Target, a cupin from Bacteroidota (possibly one domain of the protein): MESYELNEPGFFPFLIRDGWQVAKLNYIAEQHINNIQKIEVHQQTDEVFVLLKGSAVLIIADLQNEKPLFKIKSMQPLSVYNIPKGTWHNIAMEEGSEVLIVEKSNTHLHDVDYFELAPKDITNLKGEFFKS

Starting binder, a 90-residue minibinder: MAKVKVIGAGDNVIEVRIELPNDDYPIAFVIEEEDEDGIKYQVNIYDENFKKLSELEMDGEGESVEFDFKGKTIELSKKEVLEELEKYLQ

Co-folded model of the target and the binder:
């Protein structure tokens, strides 16, 4: 039996096996809503998110002609969220929040594309967050 | 009375900073909403943890809103918001 104590800020894929990996994402300033500057996509894997502690919001983008259209989902504790492959996404995290991630092994090394958000897109994203 | 500065503009939303004498400030948005009567504006005010502190309906009653932020009572007026927005609505 193996156990992991994962307290370091940032993304840590702590269990990598043939065909799958488990990572812990602990709050880091880049994931604060005020600091999100890009979205990412994985073409060969779904990405499963589970909120372990604190609060977090999943960001989904429909990227058409270099214009992202955002939808957001506030995560509930104990709920499991799957982001299908080919879906532009990110996660906004409250300070002190922690999430568990499951996806295909070595996705973070070989299967990621980024889209940098223009200032207008960042304001639109924040508008979706603070709508009500 | 708080002052505001526009710090970003999107399609239907303007992000403003409510200026305080320290480095901590609430996050505020002027949200453009369209209904059958035309375009409306609502100012929603949040803290850094995504918690709503207050709101100001530009079409509603009253000329200002008061809210608490980090131990201070802050007043934001419709006049101050409109004056700042005129720079970007030309």
């Amino acid at each position: 039996m193996e156990s992991y104590e994962l307290n370091e800020p940032g993304f840590f894929p702590f269990l990598i096996r043939d065909g799958w990996q488990v990572a812990k994402l602990n709050y880091i300033a880049e994931q604060h809503i005020n600091n999100i500057q890009k979205i990412e996509v994985h073409q060969q894997t779904d990405e499963v998110f589970v909120l372990l502690k604190g609060s977090a919001v999943l960001i989904i983008a429909d990227l058409q002609n270099e214009k992202p259209l955002f939808k957001i989902k506030s995560m509930q504790p104990l709920s499991v969220y799957n982001i299908p492959k080919g879906t532009w996404h990110n996660i906004a995290m409250e300070e002190g929040s922690e999430v568990l991630i499951v996806e295909k092994s070595n996705t973070h090394l070989h299967d990621v594309d980024y889209f940098e958000l223009a200032p207008k897109d960042i304001t639109n994203l924040k508008g979706e967050f603070f709508k009500s | 009375m708080a002052k505001v500065k526009v710090i970003g503009a999107g399609d239907n939303v303007i992000e403003v900073r409510i200026e305080l004498p320290n480095d901590d400030y609430p996050i505020a948005f002027v949200i453009e909403e369209e209904d059958e009567d035309g375009i409306k504006y609502q100012v929603n005010i949040y803290d850094e943890n995504f918690k709503k502190l207050s709101e100001l309906e530009m079409d509603g009653e009253g000329e200002s809103v008061e809210f608490d932020f980090k131990g201070k009572t802050i007043e934001l007026s419709k006049k101050e918001v409109l004056e700042e927005l005129e720079k970007y609505l030309q």

The site centred on a target helix carrying K120, T123, N124, K126, G127 and F130, with K131 and S132 just beyond it. Target K67 lay nearby on a strand, and H32, N34 and E94 in loops. The binder faced the helix with its β-sheet and reached the surrounding residues with its loops. All structures and binding outcomes here were predicted by computation, and none was measured. Each mutant was compared with the parent sequence, meaning the best design up to that point.

The first mutant combined A9Y and F29E. Binder A9 grazed target K120 and T123, while F29 rested against target K126, G127 and F130. Against the parent sequence, it lost heavily on predicted affinity. No reliable complex emerged. Crowding at position 9 or a charge replacing the ring at 29 could each have been responsible.

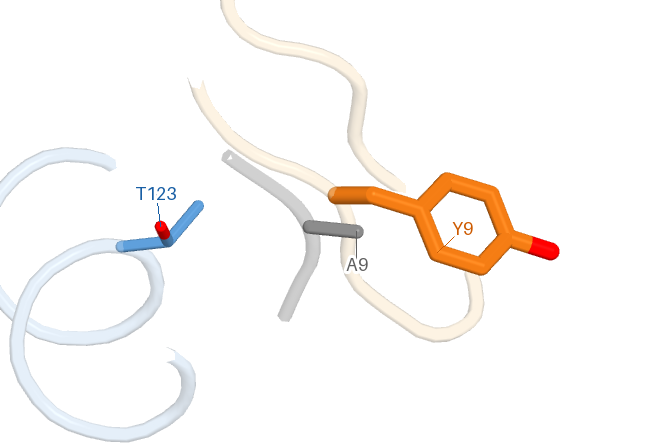
A9Y beside target T123, overlaid on the parent's pose, with the old side chain gray, the new one orange and target residues blue. Throughout, dashed lines are the polar contacts of just the one model drawn; the text goes by what most predictions agree on, which may be fewer bonds.

I31V and F50N came next. Binder I31 touched target K131, and F50, in a loop, lay against target I33, M93, E94, F129 and F130. The modelled outcome for binding was essentially no change, and the parent stayed. V31 lost steady contact and N50 kept only target F129 and F130, suggesting that the broad contacts of F50 contributed little in this pose.

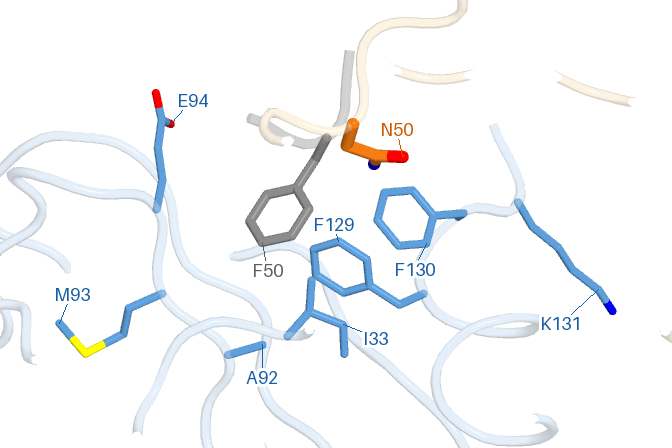
F50N with target I33, M93, E94, F129 and F130.

A9Y was then paired with G10P. Both original residues skimmed target K120 and T123, and G10 also brushed N124. For predicted binding, the pair was strongly detrimental. The binder found no convincing placement. Tyrosine may have been too large, or proline may have distorted the loop leading to binder D11.

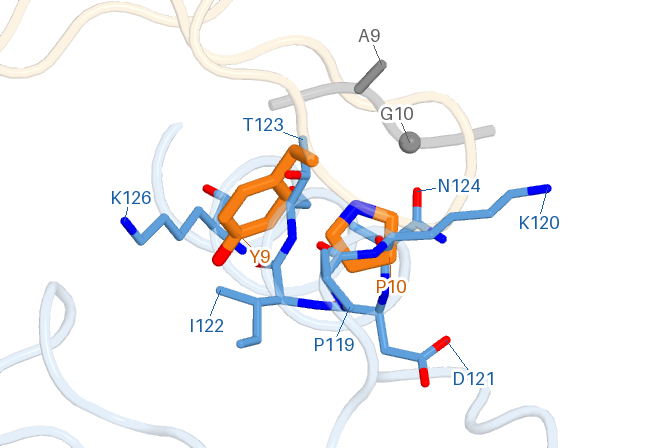
A9Y and G10P overlaid on the parent's pose, near target K120, T123 and N124.

F29Y and F50G altered the strand residue lying on target K126, G127 and F130 and the loop residue reaching toward target M93 and F129. In short, the prediction was much better, and this became the parent sequence. Y29 kept target K126 and F130, while G50 only grazed N34 and F130. New hydrogen bonds linked binder N44, E48 and N49 to target K131, N34 and H32, respectively. Removing the ring may have let the loop settle differently, though the two substitutions were not separated.

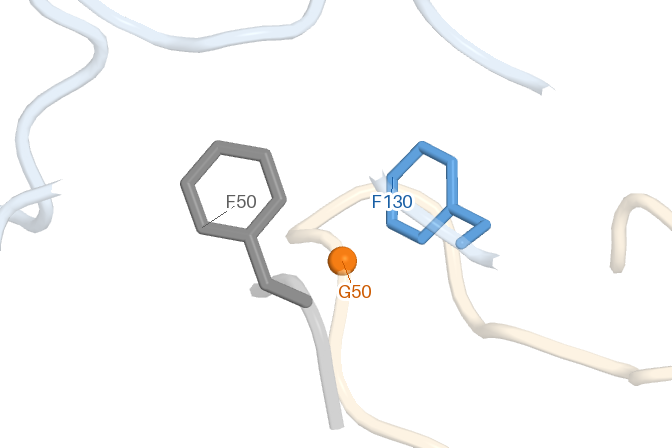
F50G near target F130, with the old binder overlaid on the new pose.

E33L and E48R replaced two binder glutamates. E33 lightly touched target K131, and the backbone of E48 hydrogen-bonded to target N34. This mutant roughly tied with the parent on computed affinity and was not kept. L33 leaned on target K131, and R48 retained the bond, as expected for an interaction made through the main chain.

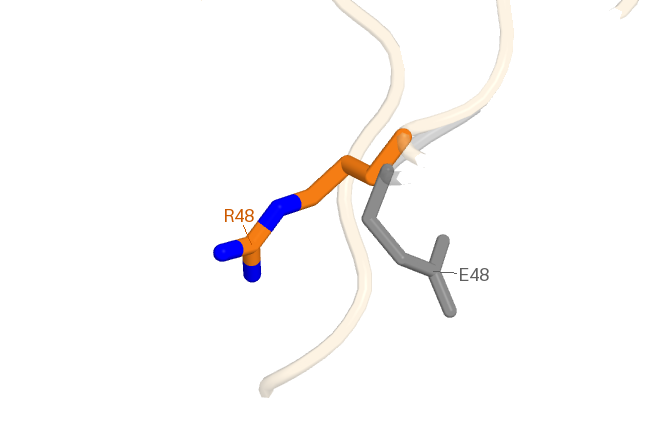
E48R, with no target residue close enough to be drawn.

N44A was combined with E48L. Binder N44 hydrogen-bonded to the backbone of target F130 and K131, and E48 to target N34. The predicted outcome was a decline in binding. Both new residues made only glancing contact, and binder Y46 lost a bond to target S132. Alanine cannot replace the amide's hydrogen bonds, a plausible cost, although L48 may have shared the blame.

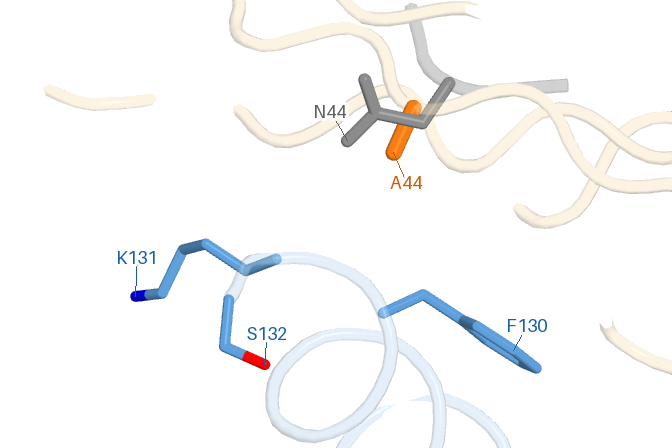
N44A with target F130, K131 and S132.

E15Q and Y29R changed the salt bridge from binder E15 to target K126 and the ring lying on target K126 and F130. As far as modelled binding went, they were severely detrimental. No dependable pose was found. Removing an acid and adding a positive charge beside the same lysine probably turned attraction into repulsion.

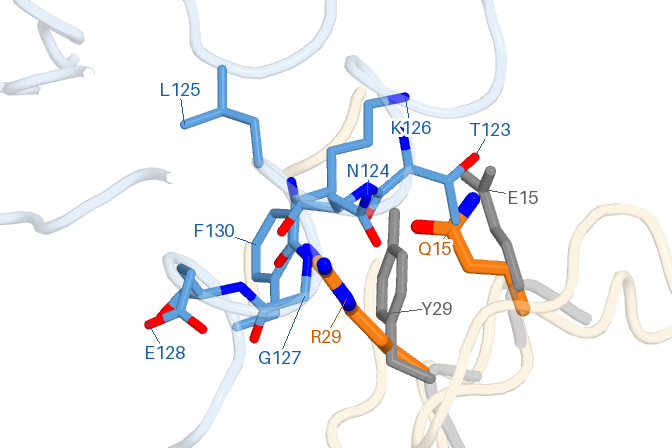
E15Q and Y29R overlaid on the parent's pose, near target K126, G127 and F130.

E19D and I31Y followed. Binder E19 had no lasting target contact, and I31 touched target K131. In a word, the prediction was better, and both were carried forward. D19 remained out of contact, whereas Y31 lay against target G127 and K131 and hydrogen-bonded to their backbones. Tyrosine was the likelier contributor, since glycine leaves room for a ring and the hydroxyl can reach exposed main chain.

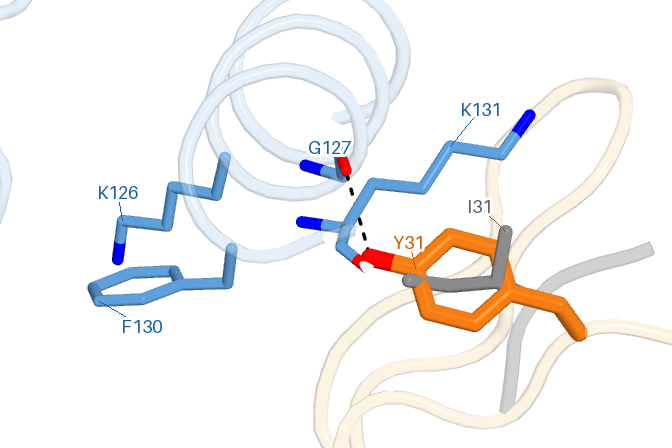
I31Y with target K126, G127, F130 and K131.

G8A was tried with D11S. Binder G8 brushed target T123, while D11 formed salt bridges with target K67 and K120 and hydrogen-bonded to N124. The mutant lost to the parent on predicted affinity. A8 gained packing against target T123 and S11 kept the bonds to N124, but the salt bridges disappeared. Polarity alone apparently could not stand in for negative charge between these lysines.

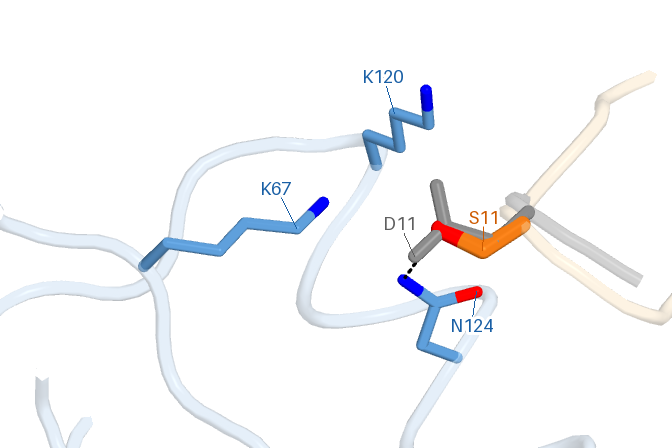
D11S with target K67, K120 and N124.

E48K, G50F and G60P were made together. Binder E48 bonded to target N34, G50 grazed target F130, and G60 had no steady contact. The computed outcome was an improvement in binding, making this the parent sequence. Neither K48 nor P60 held the target, but the restored F50 now sat against target H32, N34 and F130, a different patch from its original one. That packing could explain the gain, although indirect effects of the other substitutions remained possible.

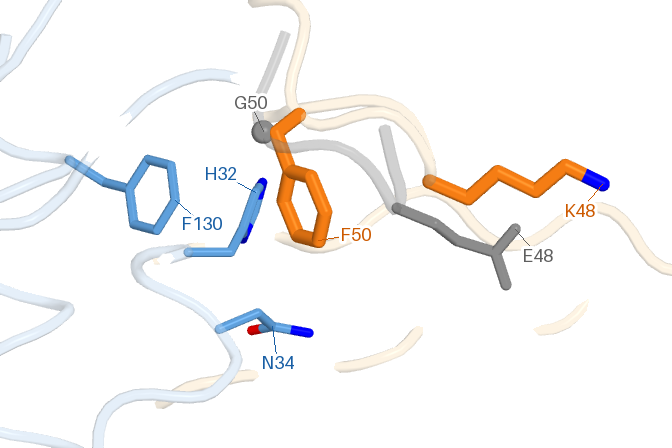
G50F and E48K with target H32, N34 and F130.

E15V and K52H replaced the binder's salt-bridge partner for target K126 and a loop lysine that skimmed target S132. For expected binding, the combination was highly detrimental. The complex could not be placed with confidence. Since K52 had been peripheral, losing the acid seemed the likelier cause.

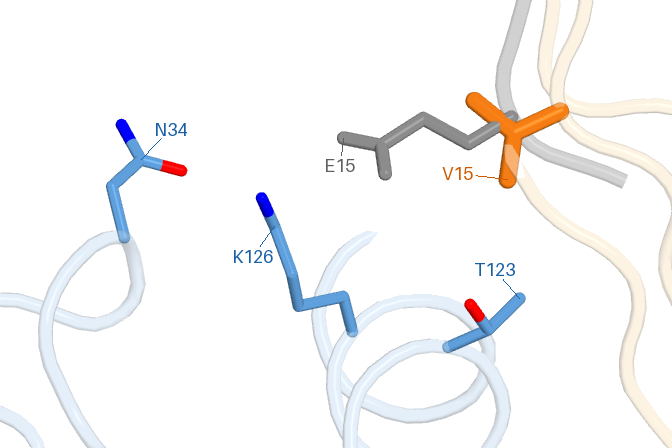
E15V with target N34, T123 and K126.

E15D and F50W shortened the acid paired with target K126 and enlarged the ring on target H32, N34 and F130. Summed up, the prediction was worse. D15 hardly reached the lysine, and W50 traded target H32 for K126. Side-chain length probably mattered at position 15 as well as charge, though tryptophan may also have fitted poorly.

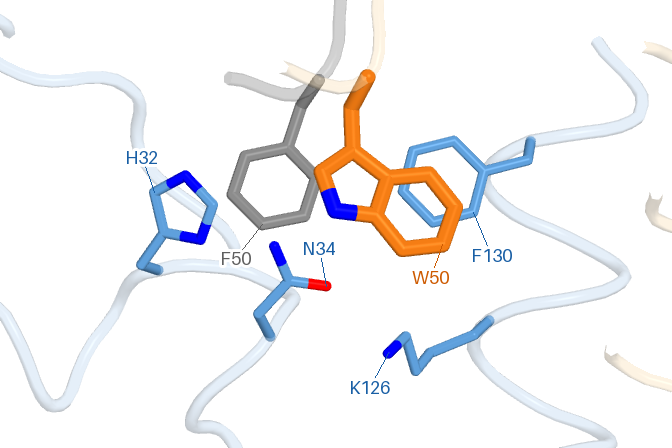
F50W with target H32, N34, K126 and F130.

K51R, K52R and E55R introduced arginines into the binder. K51 formed a salt bridge with target E94, while K52 and E55 grazed target S132. On modelled affinity the mutant about tied, so the parent was retained. R51 lost the bridge, while R52 bonded to the backbone of target S132, and R55 and binder Q42 to that of K131. The gains and the loss may have cancelled.

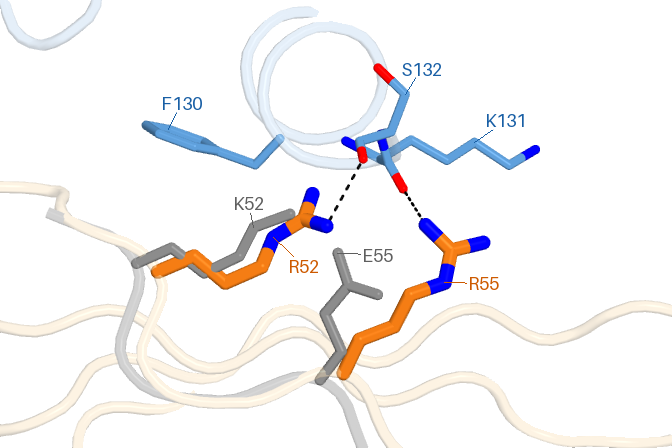
K52R and E55R with target F130, K131 and S132.

G10K and F50M changed the binder glycine skimming target K120, T123 and N124 and the ring on target H32, N34 and F130. The predicted outcome was a steep decline in binding. No trustworthy pose resulted. Lysine would have brought bulk and like charge close to target K120, and might also have strained the loop.

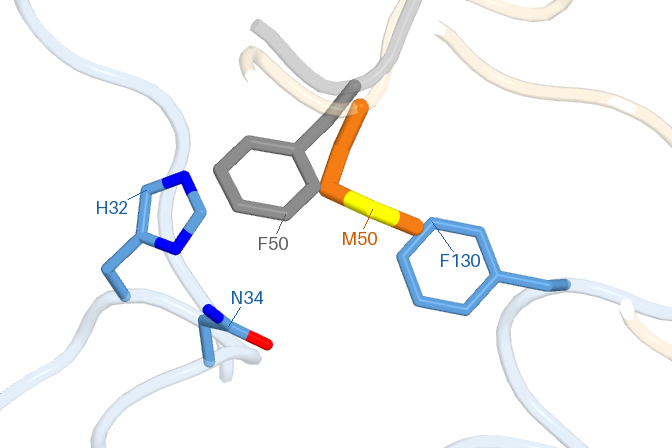
F50M overlaid on the parent's pose, near target H32, N34 and F130.

V13G was also paired with F50M. Binder V13 sat against target T123 and G127, and F50 against H32, N34 and F130. For computed binding, this was very detrimental. G13 only brushed target T123, M50 shifted toward I33, K126 and F129, and binder Y31 lost its hold on G127 and its bond to K131. Valine probably both filled space against the helix and steadied its own strand.

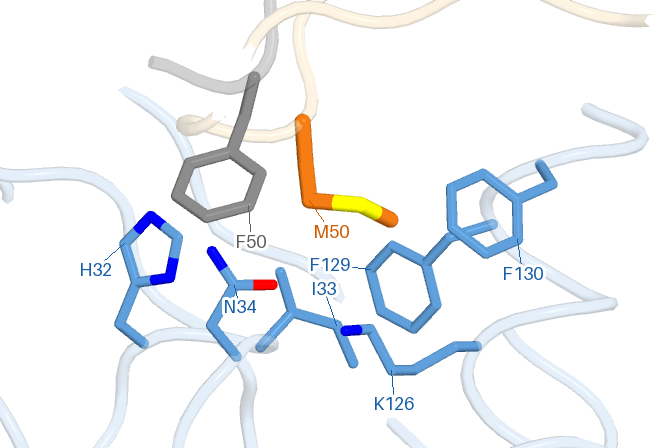
F50M with target H32, I33, N34, K126, F129 and F130.

A9W and E15K altered the small binder residue near target K120 and T123 and the acid bridging to target K126. Put briefly, the prediction was far worse. There was no credible docked structure. Either a bulky indole against the helix or a lysine facing another lysine could have accounted for it.

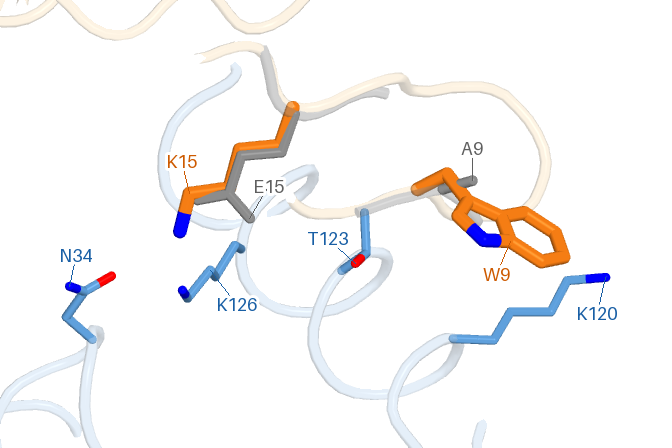
A9W and E15K overlaid on the parent's pose, near target K120, T123 and K126.

F50M was next combined with K52R. Binder F50 contacted target H32, N34 and F130, and K52 lightly touched S132. The mutant was about level with the parent on predicted affinity and was not adopted. M50 nestled against target H32, I33 and F130, and R52 bonded to the F130 backbone. Methionine thus seemed tolerable, pointing to G10K and V13G as the main liabilities in the earlier pairings.

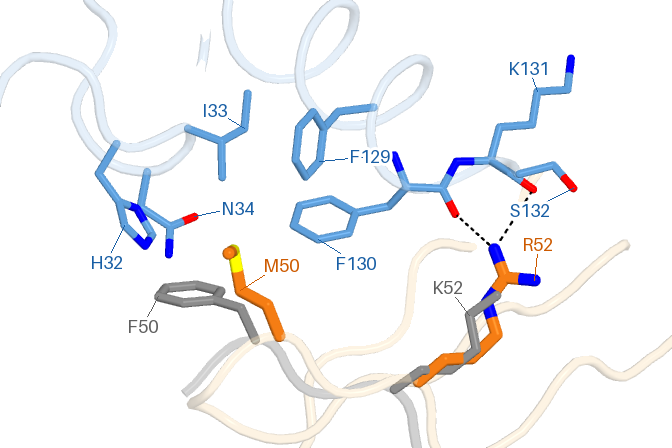
F50M and K52R with target H32, I33, N34, F130 and S132.

Another mutant carried A9Q, N44G and F50Y. Binder A9 grazed target K120 and T123, N44 bonded to the target F130 backbone, and F50 lay on H32, N34 and F130. The modelled outcome was a decline in binding. Q9 still made only light contact, G44 made no steady contact, and Y50 lost target H32. The result echoed the earlier removal of N44, without isolating it.

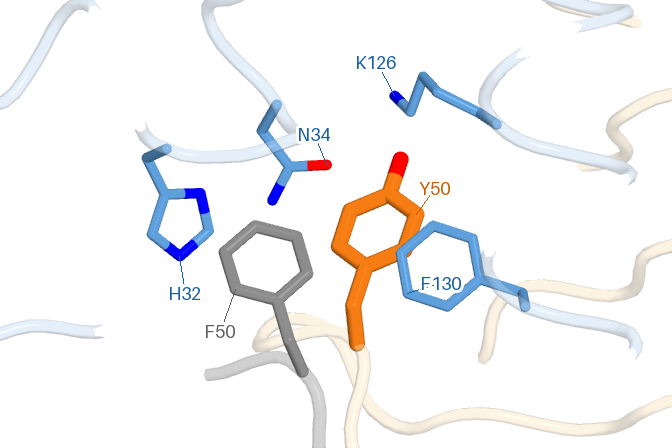
F50Y with target H32, N34, K126 and F130.

The best design overall carried E19D, F29Y, I31Y, E48K and G60P, with F50 restored. Its interface was modelled with confidence, and it was predicted to bind far better than the starting binder.

Final sequence: MAKVKVIGAGDNVIEVRIDLPNDDYPIAYVYEEEDEDGIKYQVNIYDKNFKKLSELEMDPEGESVEFDFKGKTIELSKKEVLEELEKYLQ

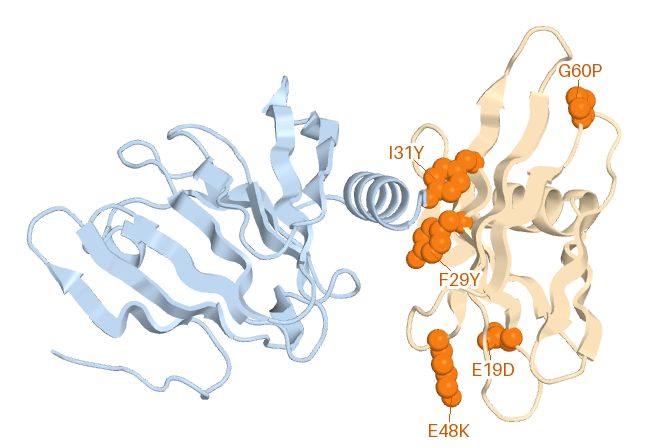
The final complex, with the target pale blue, the binder pale orange and side chains that differ from the start as orange spheres.

Although substitutions were always tested in combination, the predictions favored a consistent pattern. The target's lysines called for acids on the binder: aspartate at 11 for K67 and K120, and the longer glutamate at 15 for K126. The helix face suited valine at binder position 13 and tyrosines at 29 and 31. Exposed backbone around target F130 and K131 took hydrogen bonds from binder Y31, N44 and Y46. At the edge, binder K51 paired with target E94, and position 50 accepted phenylalanine or methionine, with even glycine workable in an earlier parent. The predictions argued against bulky residues at binder position 9, replacing G10, charge at 29, stripping the side chains from 13 or 44, and neutralizing, shortening or reversing the acid at 15.